# Fitting a minibinder to a bacterial heavy metal transporter

A lone histidine, set in a loop, is the only aromatic residue in our site on a heavy metal transporter from Betaproteobacteria. Nearby lie small hydrophobic side chains, a pair of lysines and a stretch rich in acidic residues.

The target reads: MIAFEVNDMTCGHCVSTITKALKAVDHAAKVQIDLATHRVLVEPNSADADELAEAIKDAGYSPTPVAPTNVTTEKTTSSCCGCGSR

We begin with this 91-residue minibinder: SPARMIARMIFEAAMRGDHRLMIRAIEMLQSPRVIREAARELAMMILAEGPRAEAVAERVYAEQQKVYKQLSKEDRRNLRRMNIHLMDYLN

Computed backbone of the complex, before any changes:
């Protein structure tokens, strides 16, 4: 499990862009992104942290490696524009 | 066209498991236009497989991954950019 903090990630469009960038390196990788904490969690199939960081940088973002912790689980209820659920 | 030739090389390298041909094809991705056009041509070849297109796409990605660490940083960047376009064309 590899984790990055990406503070310039601000909306759901960024989530899609970063996910695609990571899948372009390691298509089989599992990616979880939390906009609230600006965290990107990756379970790589074969890529290492340096390769994943390069992909996020190439997508136009500024990743910082962090210790992998469980993303604080709030229900993912909407994109960056609001919370619309129970 | 150079983009179509590159796309054909990637496709054939993936189907044959020919890592040297895969690396050579990726090294030819030299400009943003060629990268985008090769992705388009590769997507067309994959979609031409009809019901097997998803399995063929997965094979192409898997074979690229096998050579990824042998690529220069520049070639890795170009491959990533091609794959982003490829995913867009396949969706």
């Amino acid at each position: 499990m590899i984790a990055f903090e990406v503070n310039d990630m601000t909306c759901g469009h960024c989530v899609s862009t970063i996910t695609k960038a990571l899948k372009a390196v390691d298509h089989a990788a599992k990616v979880q992104i939390d906009l609230a904490t600006h965290r990107v969690l990756v379970e790589p199939n074969s890529a290492d942290a340096d390769e994943l960081a390069e992909a996020i940088k190439d997508a136009g973002y500024s990743p910082t490696p962090v210790a992998p912790t469980n993303v604080t689980t709030e229900k993912t209820t909407s994109s960056c524009c609001g919370c619309g659920s129970r | 066209s150079p983009a179509r030739m590159i796309a054909r090389m990637i496709f054939e390298a993936a189907m044959r498991g020919d890592h040297r041909l895969m690396i050579r094809a990726i090294e030819m991705l030299q400009s943003p236009r060629v990268i985008r056009e090769a992705a388009r041509e590769l997507a067309m070849m994959i979609l031409a497989e009809g019901p097997r297109a998803e399995a063929v796409a997965e094979r192409v990605y898997a074979e690229q991954q096998k050579v990824y660490k042998q690529l220069s940083k520049e070639d890795r960047r170009n491959l990533r950019r091609m794959n982003i376009h490829l995913m867009d064309y396949l969706n």

The binder meets the target through its fourth and fifth helices. Every structure here, and every verdict on whether binding rises, falls or holds, is computed rather than measured. Each variant is compared with its parent, the best design so far.

## 1. Positions 61, 65, 76 and 77

Does it hurt the binder to change tyrosine 61 to arginine, glutamine 65 to methionine, arginine 76 to tyrosine and arginine 77 to alanine? Yes, predicted binding falls sharply.

In the parent, Tyr61 rests on the target's His27, Gln65 hydrogen-bonds to target Ser46, and Arg77 forms a salt bridge with target Asp58. Binder Arg76 has no steady partner. The variant cannot be placed reliably on the target, and we cannot single out a culprit.

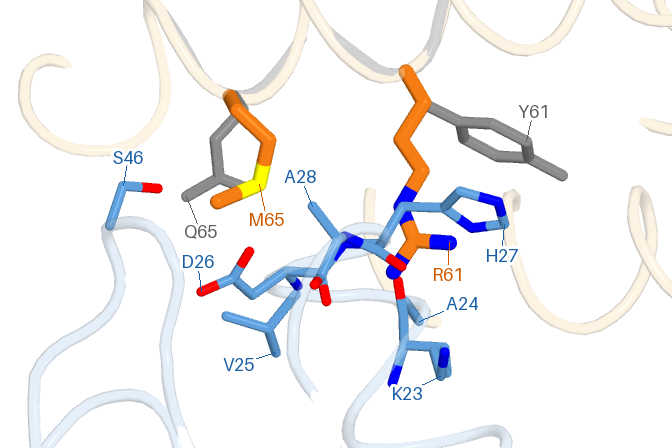
Glutamine 65 to methionine and tyrosine 61 to arginine are laid onto the parent's pose, with old side chains gray, new ones orange, and target residues, including His27 and Ser46, blue. Throughout, dashed lines are the polar contacts of just the one model drawn; a bond that most other predictions lack is treated as absent in the text.

## 2. Position 73

Good or bad for binding: lysine 73 to serine? Good, by prediction.

The lysine, in the binder's fifth helix, lies against target Glu54, which the serine only grazes. Binder Arg80 also stops packing against that glutamate. These lost contacts do not explain the gain. We carry Ser73 forward in a new parent.

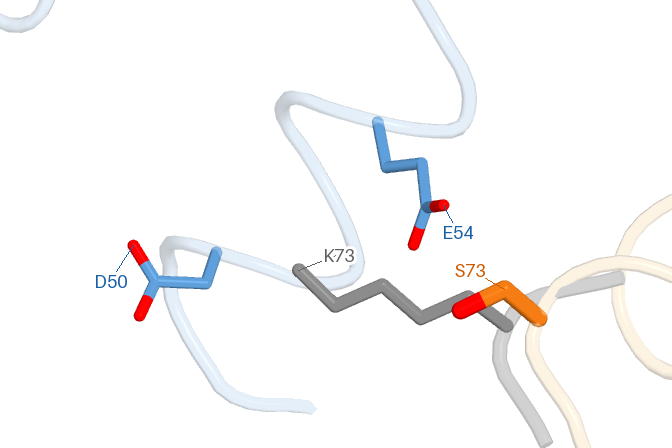
Lysine 73 to serine is shown beside target Asp50 and Glu54.

## 3. Positions 61, 65, 68 and 80

I would like your view: does the binder stick better if we change tyrosine 61, glutamine 65 and tyrosine 68 to leucine, and arginine 80 to methionine? No, modelled binding is far worse.

Besides the contacts at 61 and 65, the parent has Tyr68 against target Val25 and Glu51, while its Arg80 lies across target Val25 and Ala55 and pairs with Asp58. No dependable pose emerges for the variant. Greasy side chains may be poor replacements for these rings and polar groups, though their separate effects are unknown.

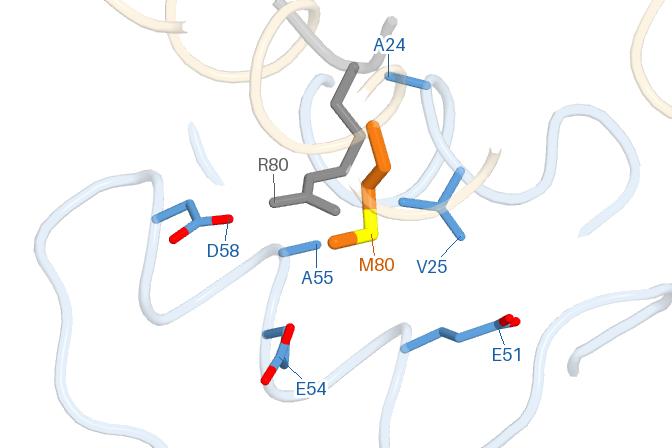
Arginine 80 to methionine appears with target Val25, Glu54, Ala55 and Asp58.

## 4. Positions 65, 69, 84 and 87

Does binding suffer with glutamine 65 to tyrosine, lysine 69 to proline, isoleucine 84 to leucine and methionine 87 to isoleucine? Yes, it is expected to suffer badly.

The parent's Lys69 bridges to target Asp48 and Glu51, while its Ile84 and Met87 cover target Ala24. The variant's placement is uncertain. Proline removes a charge and tends to break helices, which makes it a suspect, but it does not arrive alone.

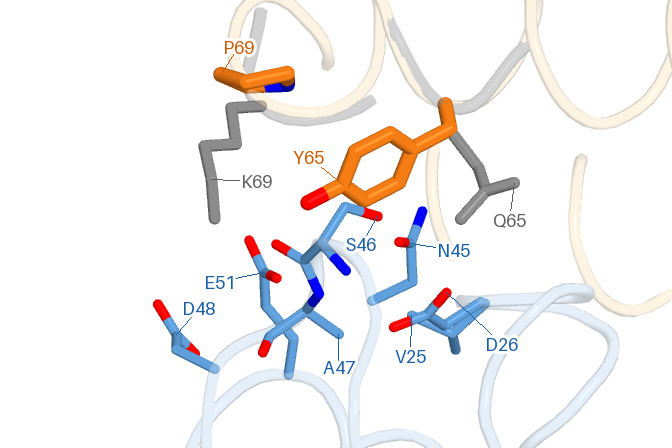
Glutamine 65 to tyrosine and lysine 69 to proline are overlaid on the parent's pose near target Ser46, Asp48 and Glu51.

## 5. Position 61

Is tyrosine 61 to phenylalanine good or bad for binding? Neither, as the prediction hardly moves.

Either ring sits against the target's His27, which suggests that the hydroxyl contributes little. The parent keeps its tyrosine.

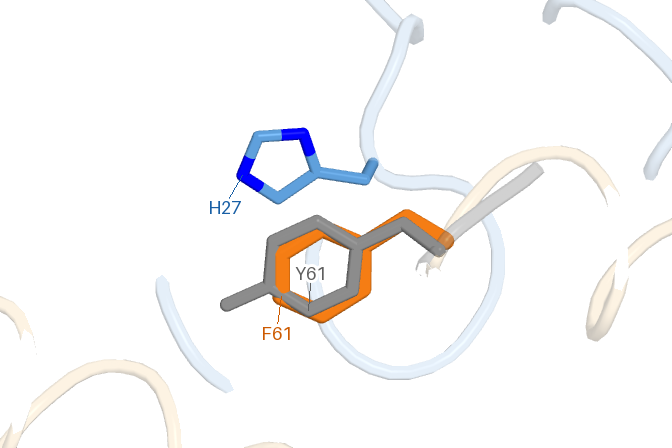
Tyrosine 61 to phenylalanine is shown against target His27.

## 6. Position 69

What do you think: does lysine 69 to asparagine tighten the binder's hold? No, the computed hold is much weaker.

The lysine reaches from the fourth helix to the target's Asp48 and Glu51. Asparagine is shorter and neutral, and with it the binder finds no convincing position. Since nothing else changes, we can reasonably infer that those salt bridges help anchor the helix.

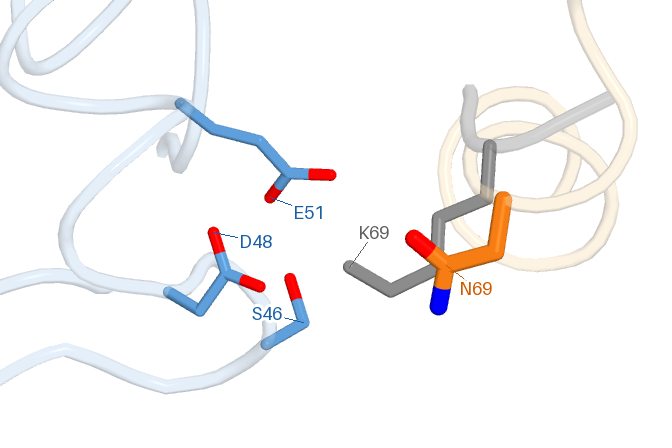
Lysine 69 to asparagine is drawn with target Ser46, Asp48 and Glu51.

## 7. Position 47

Does leucine 47 to lysine hurt binding? No, predicted binding is essentially unchanged.

This position is in the binder's third helix, and neither side chain keeps contact with the target. Binder Arg80 regains its packing against target Glu54, without evident benefit. The substitution is left behind.

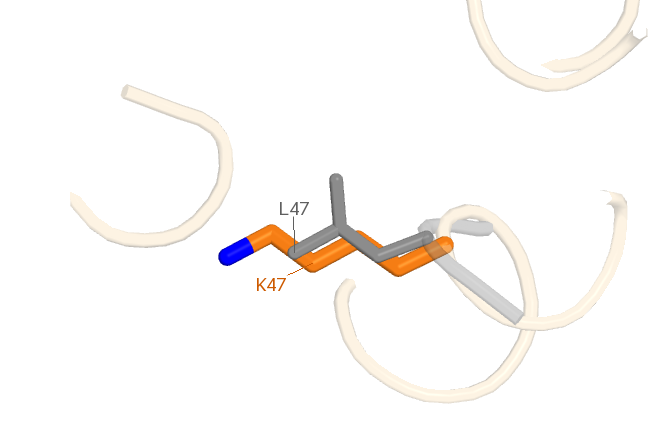
Leucine 47 to lysine is shown with no target residue near enough to draw.

## 8. Position 88

Good or bad: aspartate 88 to glutamine? Very bad for modelled binding.

The aspartate, near the binder's C-terminus, forms a salt bridge with target Lys20. Glutamine can hydrogen-bond but has no charge, and the variant yields no trustworthy complex. This basic part of the site seems to need an acidic partner.

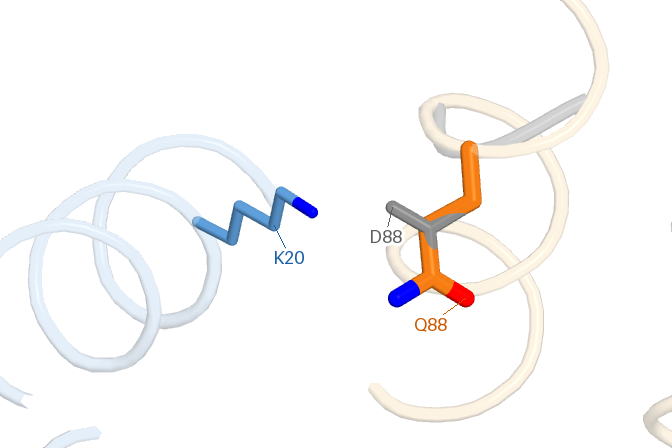
Aspartate 88 to glutamine is placed on the parent's pose opposite target Lys20.

## 9. Position 65

Would you expect glutamine 65 to tryptophan to make the binder stick better? It is predicted to stick far less well.

The glutamine touches target Asp26 and hydrogen-bonds to Ser46. Tryptophan keeps a bond to that serine and spreads over target Val25, Ala47 and Glu51, while binder Glu58 gains a hydrogen bond to target His27. The contacts offer no clear explanation, although a bulky ring might keep water from polar groups. Notice that touching more of the target need not help.

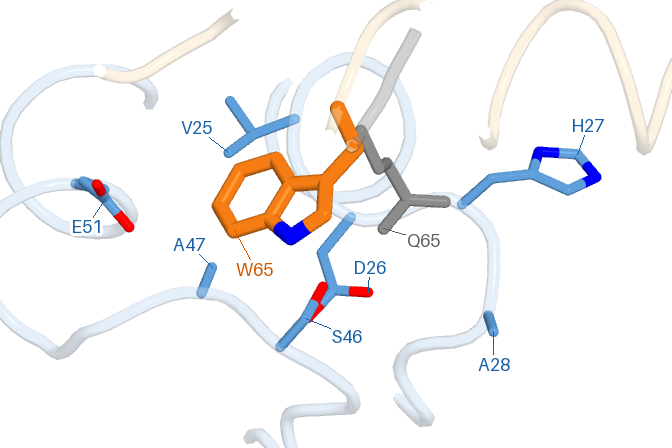
Glutamine 65 to tryptophan is seen among target Val25, Asp26, Ser46, Ala47 and Glu51.

## 10. Position 68

Does tyrosine 68 to phenylalanine do any harm? Yes, computed binding drops steeply.

The ring still meets target Val25 and Glu51, and now Ser46 and Ala47 as well. But binder Lys69 loses its salt bridges to target Asp48 and Glu51, and binder Arg77 no longer packs against target Asp58. The hydroxyl, dispensable at position 61, may here maintain the arrangement that lets neighboring charges pair.

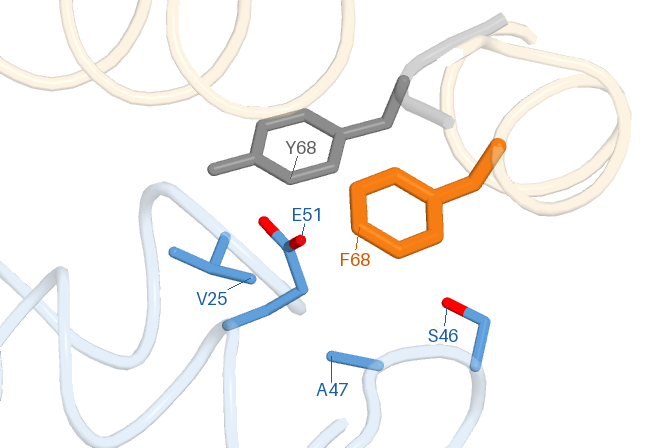
Tyrosine 68 to phenylalanine appears with target Val25, Ser46, Ala47 and Glu51.

## 11. Position 76

Is arginine 76 to glutamate good or bad for binding? Bad, and the predicted loss is large.

The arginine only brushes target Glu51, yet the variant has no reliable pose. With target Glu54 also close, a positive charge plausibly helps from a distance, where a negative one would be repelled.

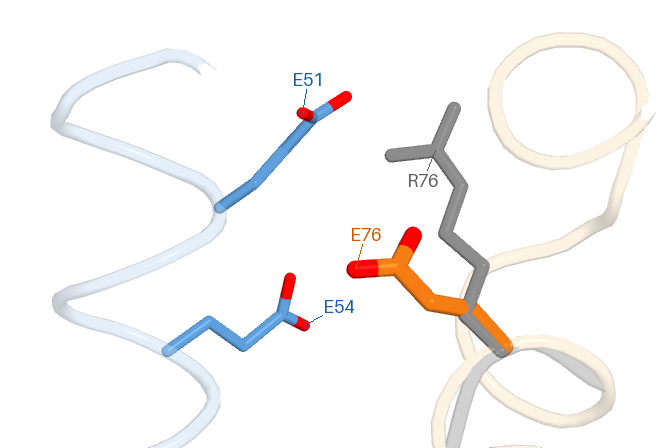
Arginine 76 to glutamate is overlaid on the parent's pose near target Glu51 and Glu54.

## 12. Position 84

Your view again: does isoleucine 84 to leucine improve binding? No, it makes modelled binding worse.

Isoleucine sits on target Ala24, and leucine reaches target Lys20 too. Meanwhile, binder Gln65 trades its hydrogen bond to target Ser46 for simple contact. Perhaps the different branching shifts how the binder is seated. Ile84 stays.

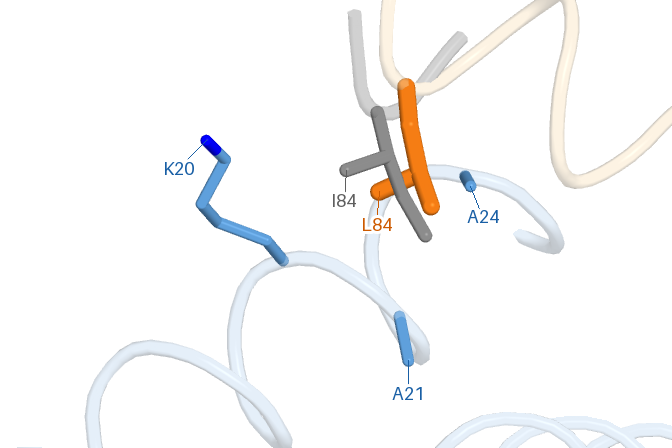
Isoleucine 84 to leucine is shown facing target Lys20, Ala21 and Ala24.

## 13. Positions 61, 73, 76 and 87

Do tyrosine 61 to phenylalanine, serine 73 to aspartate, arginine 76 to aspartate and methionine 87 to glutamine together hurt binding? Yes, severely, by prediction.

The parent's Met87 nestles among target Lys20, Lys23, Ala24 and His27, while its Ser73 and Arg76 skim the target's glutamates. The variant cannot be positioned with confidence. New acids facing an acidic surface could be responsible, as could a polar amide replacing methionine. Only the phenylalanine has appeared harmless alone.

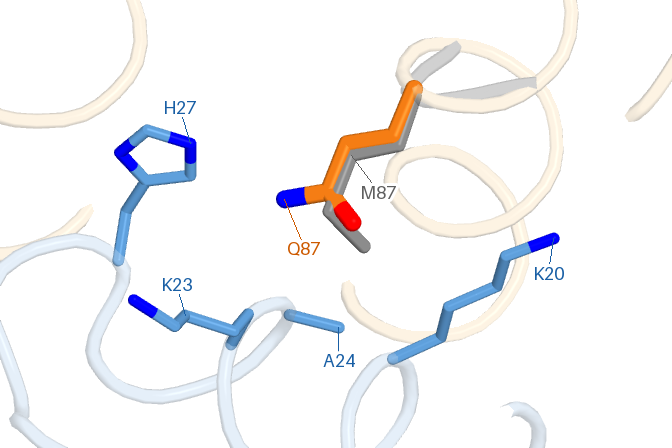
Methionine 87 to glutamine is laid onto the parent's pose among target Lys20, Lys23, Ala24 and His27.

## 14. Positions 33, 44, 61 and 65

Good or bad for binding: arginine 33 to glutamate, methionine 44 to alanine, tyrosine 61 to phenylalanine and glutamine 65 to arginine? Good, as computed binding improves.

Binder positions 33 and 44, in the third helix, have no lasting target contact before or after, and Phe61 keeps a ring on target His27. Like the glutamine, Arg65 hydrogen-bonds to target Ser46. It gives up target Asp26, but also bonds to the serine's backbone, lies against target Ala47 and forms a salt bridge with Glu51. A long, positive hydrogen-bond donor seems well suited here, though no variant isolates its effect. All four substitutions pass into the new parent.

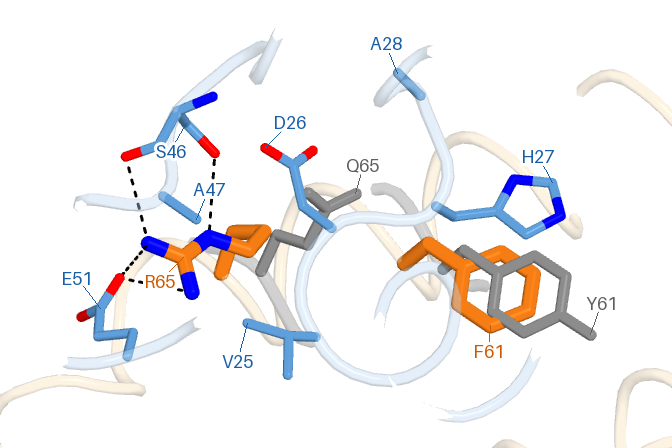
Glutamine 65 to arginine and tyrosine 61 to phenylalanine are drawn with target His27, Ser46, Ala47 and Glu51.

## 15. Position 76

What would you say: does arginine 76 to tyrosine make the binder stick better? No, expected binding is far weaker.

In this parent, Arg76 forms a salt bridge with target Glu54. With tyrosine, no credible pose is found. A neutral ring fares badly here, as glutamate does, so losing the positive charge may be damaging even without repulsion.

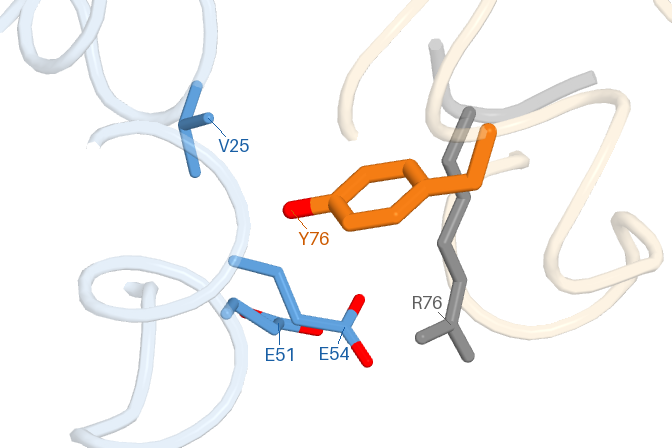
Arginine 76 to tyrosine appears beside target Val25, Glu51 and Glu54.

## 16. Position 64

Does glutamine 64 to asparagine hurt binding? No, it is predicted to help.

Neither amide, in the binder's fourth helix, engages the target steadily, and binder Arg76 loses its salt bridge to target Glu54. The contacts leave the improvement unexplained. Asn64 is kept.

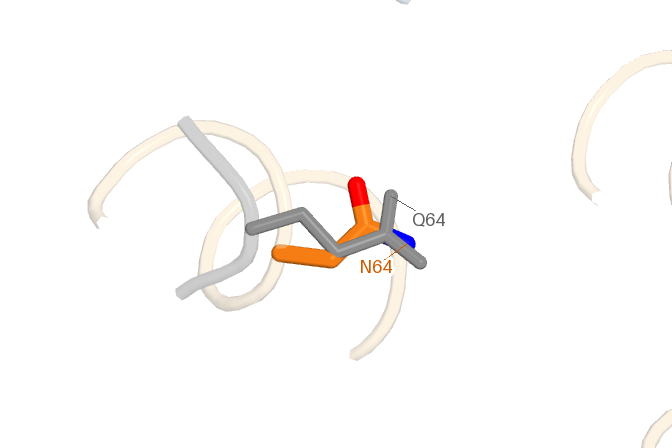
Glutamine 64 to asparagine is shown with no target residue within drawing range.

## What this target wants

Variant 16 is the best design overall, with a confidently modelled interface and far better predicted binding than the start. It carries Glu33, Ala44, Phe61, Asn64, Arg65 and Ser73.

Its sequence is: SPARMIARMIFEAAMRGDHRLMIRAIEMLQSPEVIREAARELAAMILAEGPRAEAVAERVFAENRKVYKQLSSEDRRNLRRMNIHLMDYLN

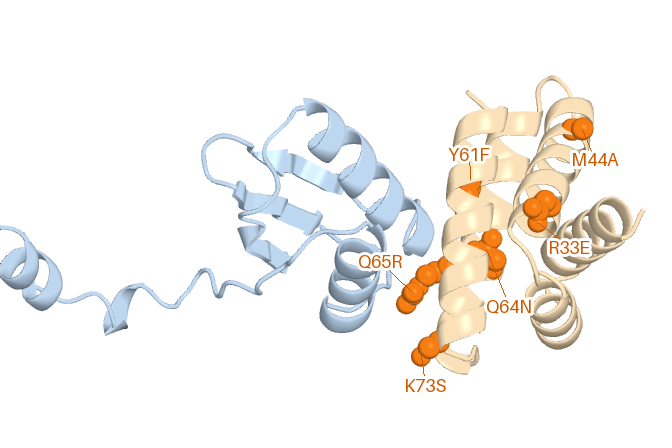
The whole final complex shows the target in pale blue and the binder in pale orange, with side chains that differ from the start as orange spheres.

The predictions favor long, positive side chains along the target's acidic stretch. Binder Arg65 and Lys69 serve the region around target Ser46, Asp48 and Glu51. Binder Arg77, Arg80 and Arg81 converge on target Asp58, although none of these arginines is tested alone. Binder position 76 favors arginine even without a steady contact, while position 88 favors aspartate opposite target Lys20.

Among these charges, the predictions favor particular shapes. Binder position 61 accepts tyrosine or phenylalanine against target His27, but position 68 needs tyrosine over target Val25 and Glu51. Around target Ala24, the binder's Asn83 bonds to the backbone, while its Ile84 and Met87 supply hydrophobic cover.

The predictions argue against removing the charges at binder positions 69, 76 and 88, and against tryptophan at 65 or leucine at 84. They also reward attention to the margins of the interface, where the binder's shorter Ser73 and Asn64 each help without adding a contact.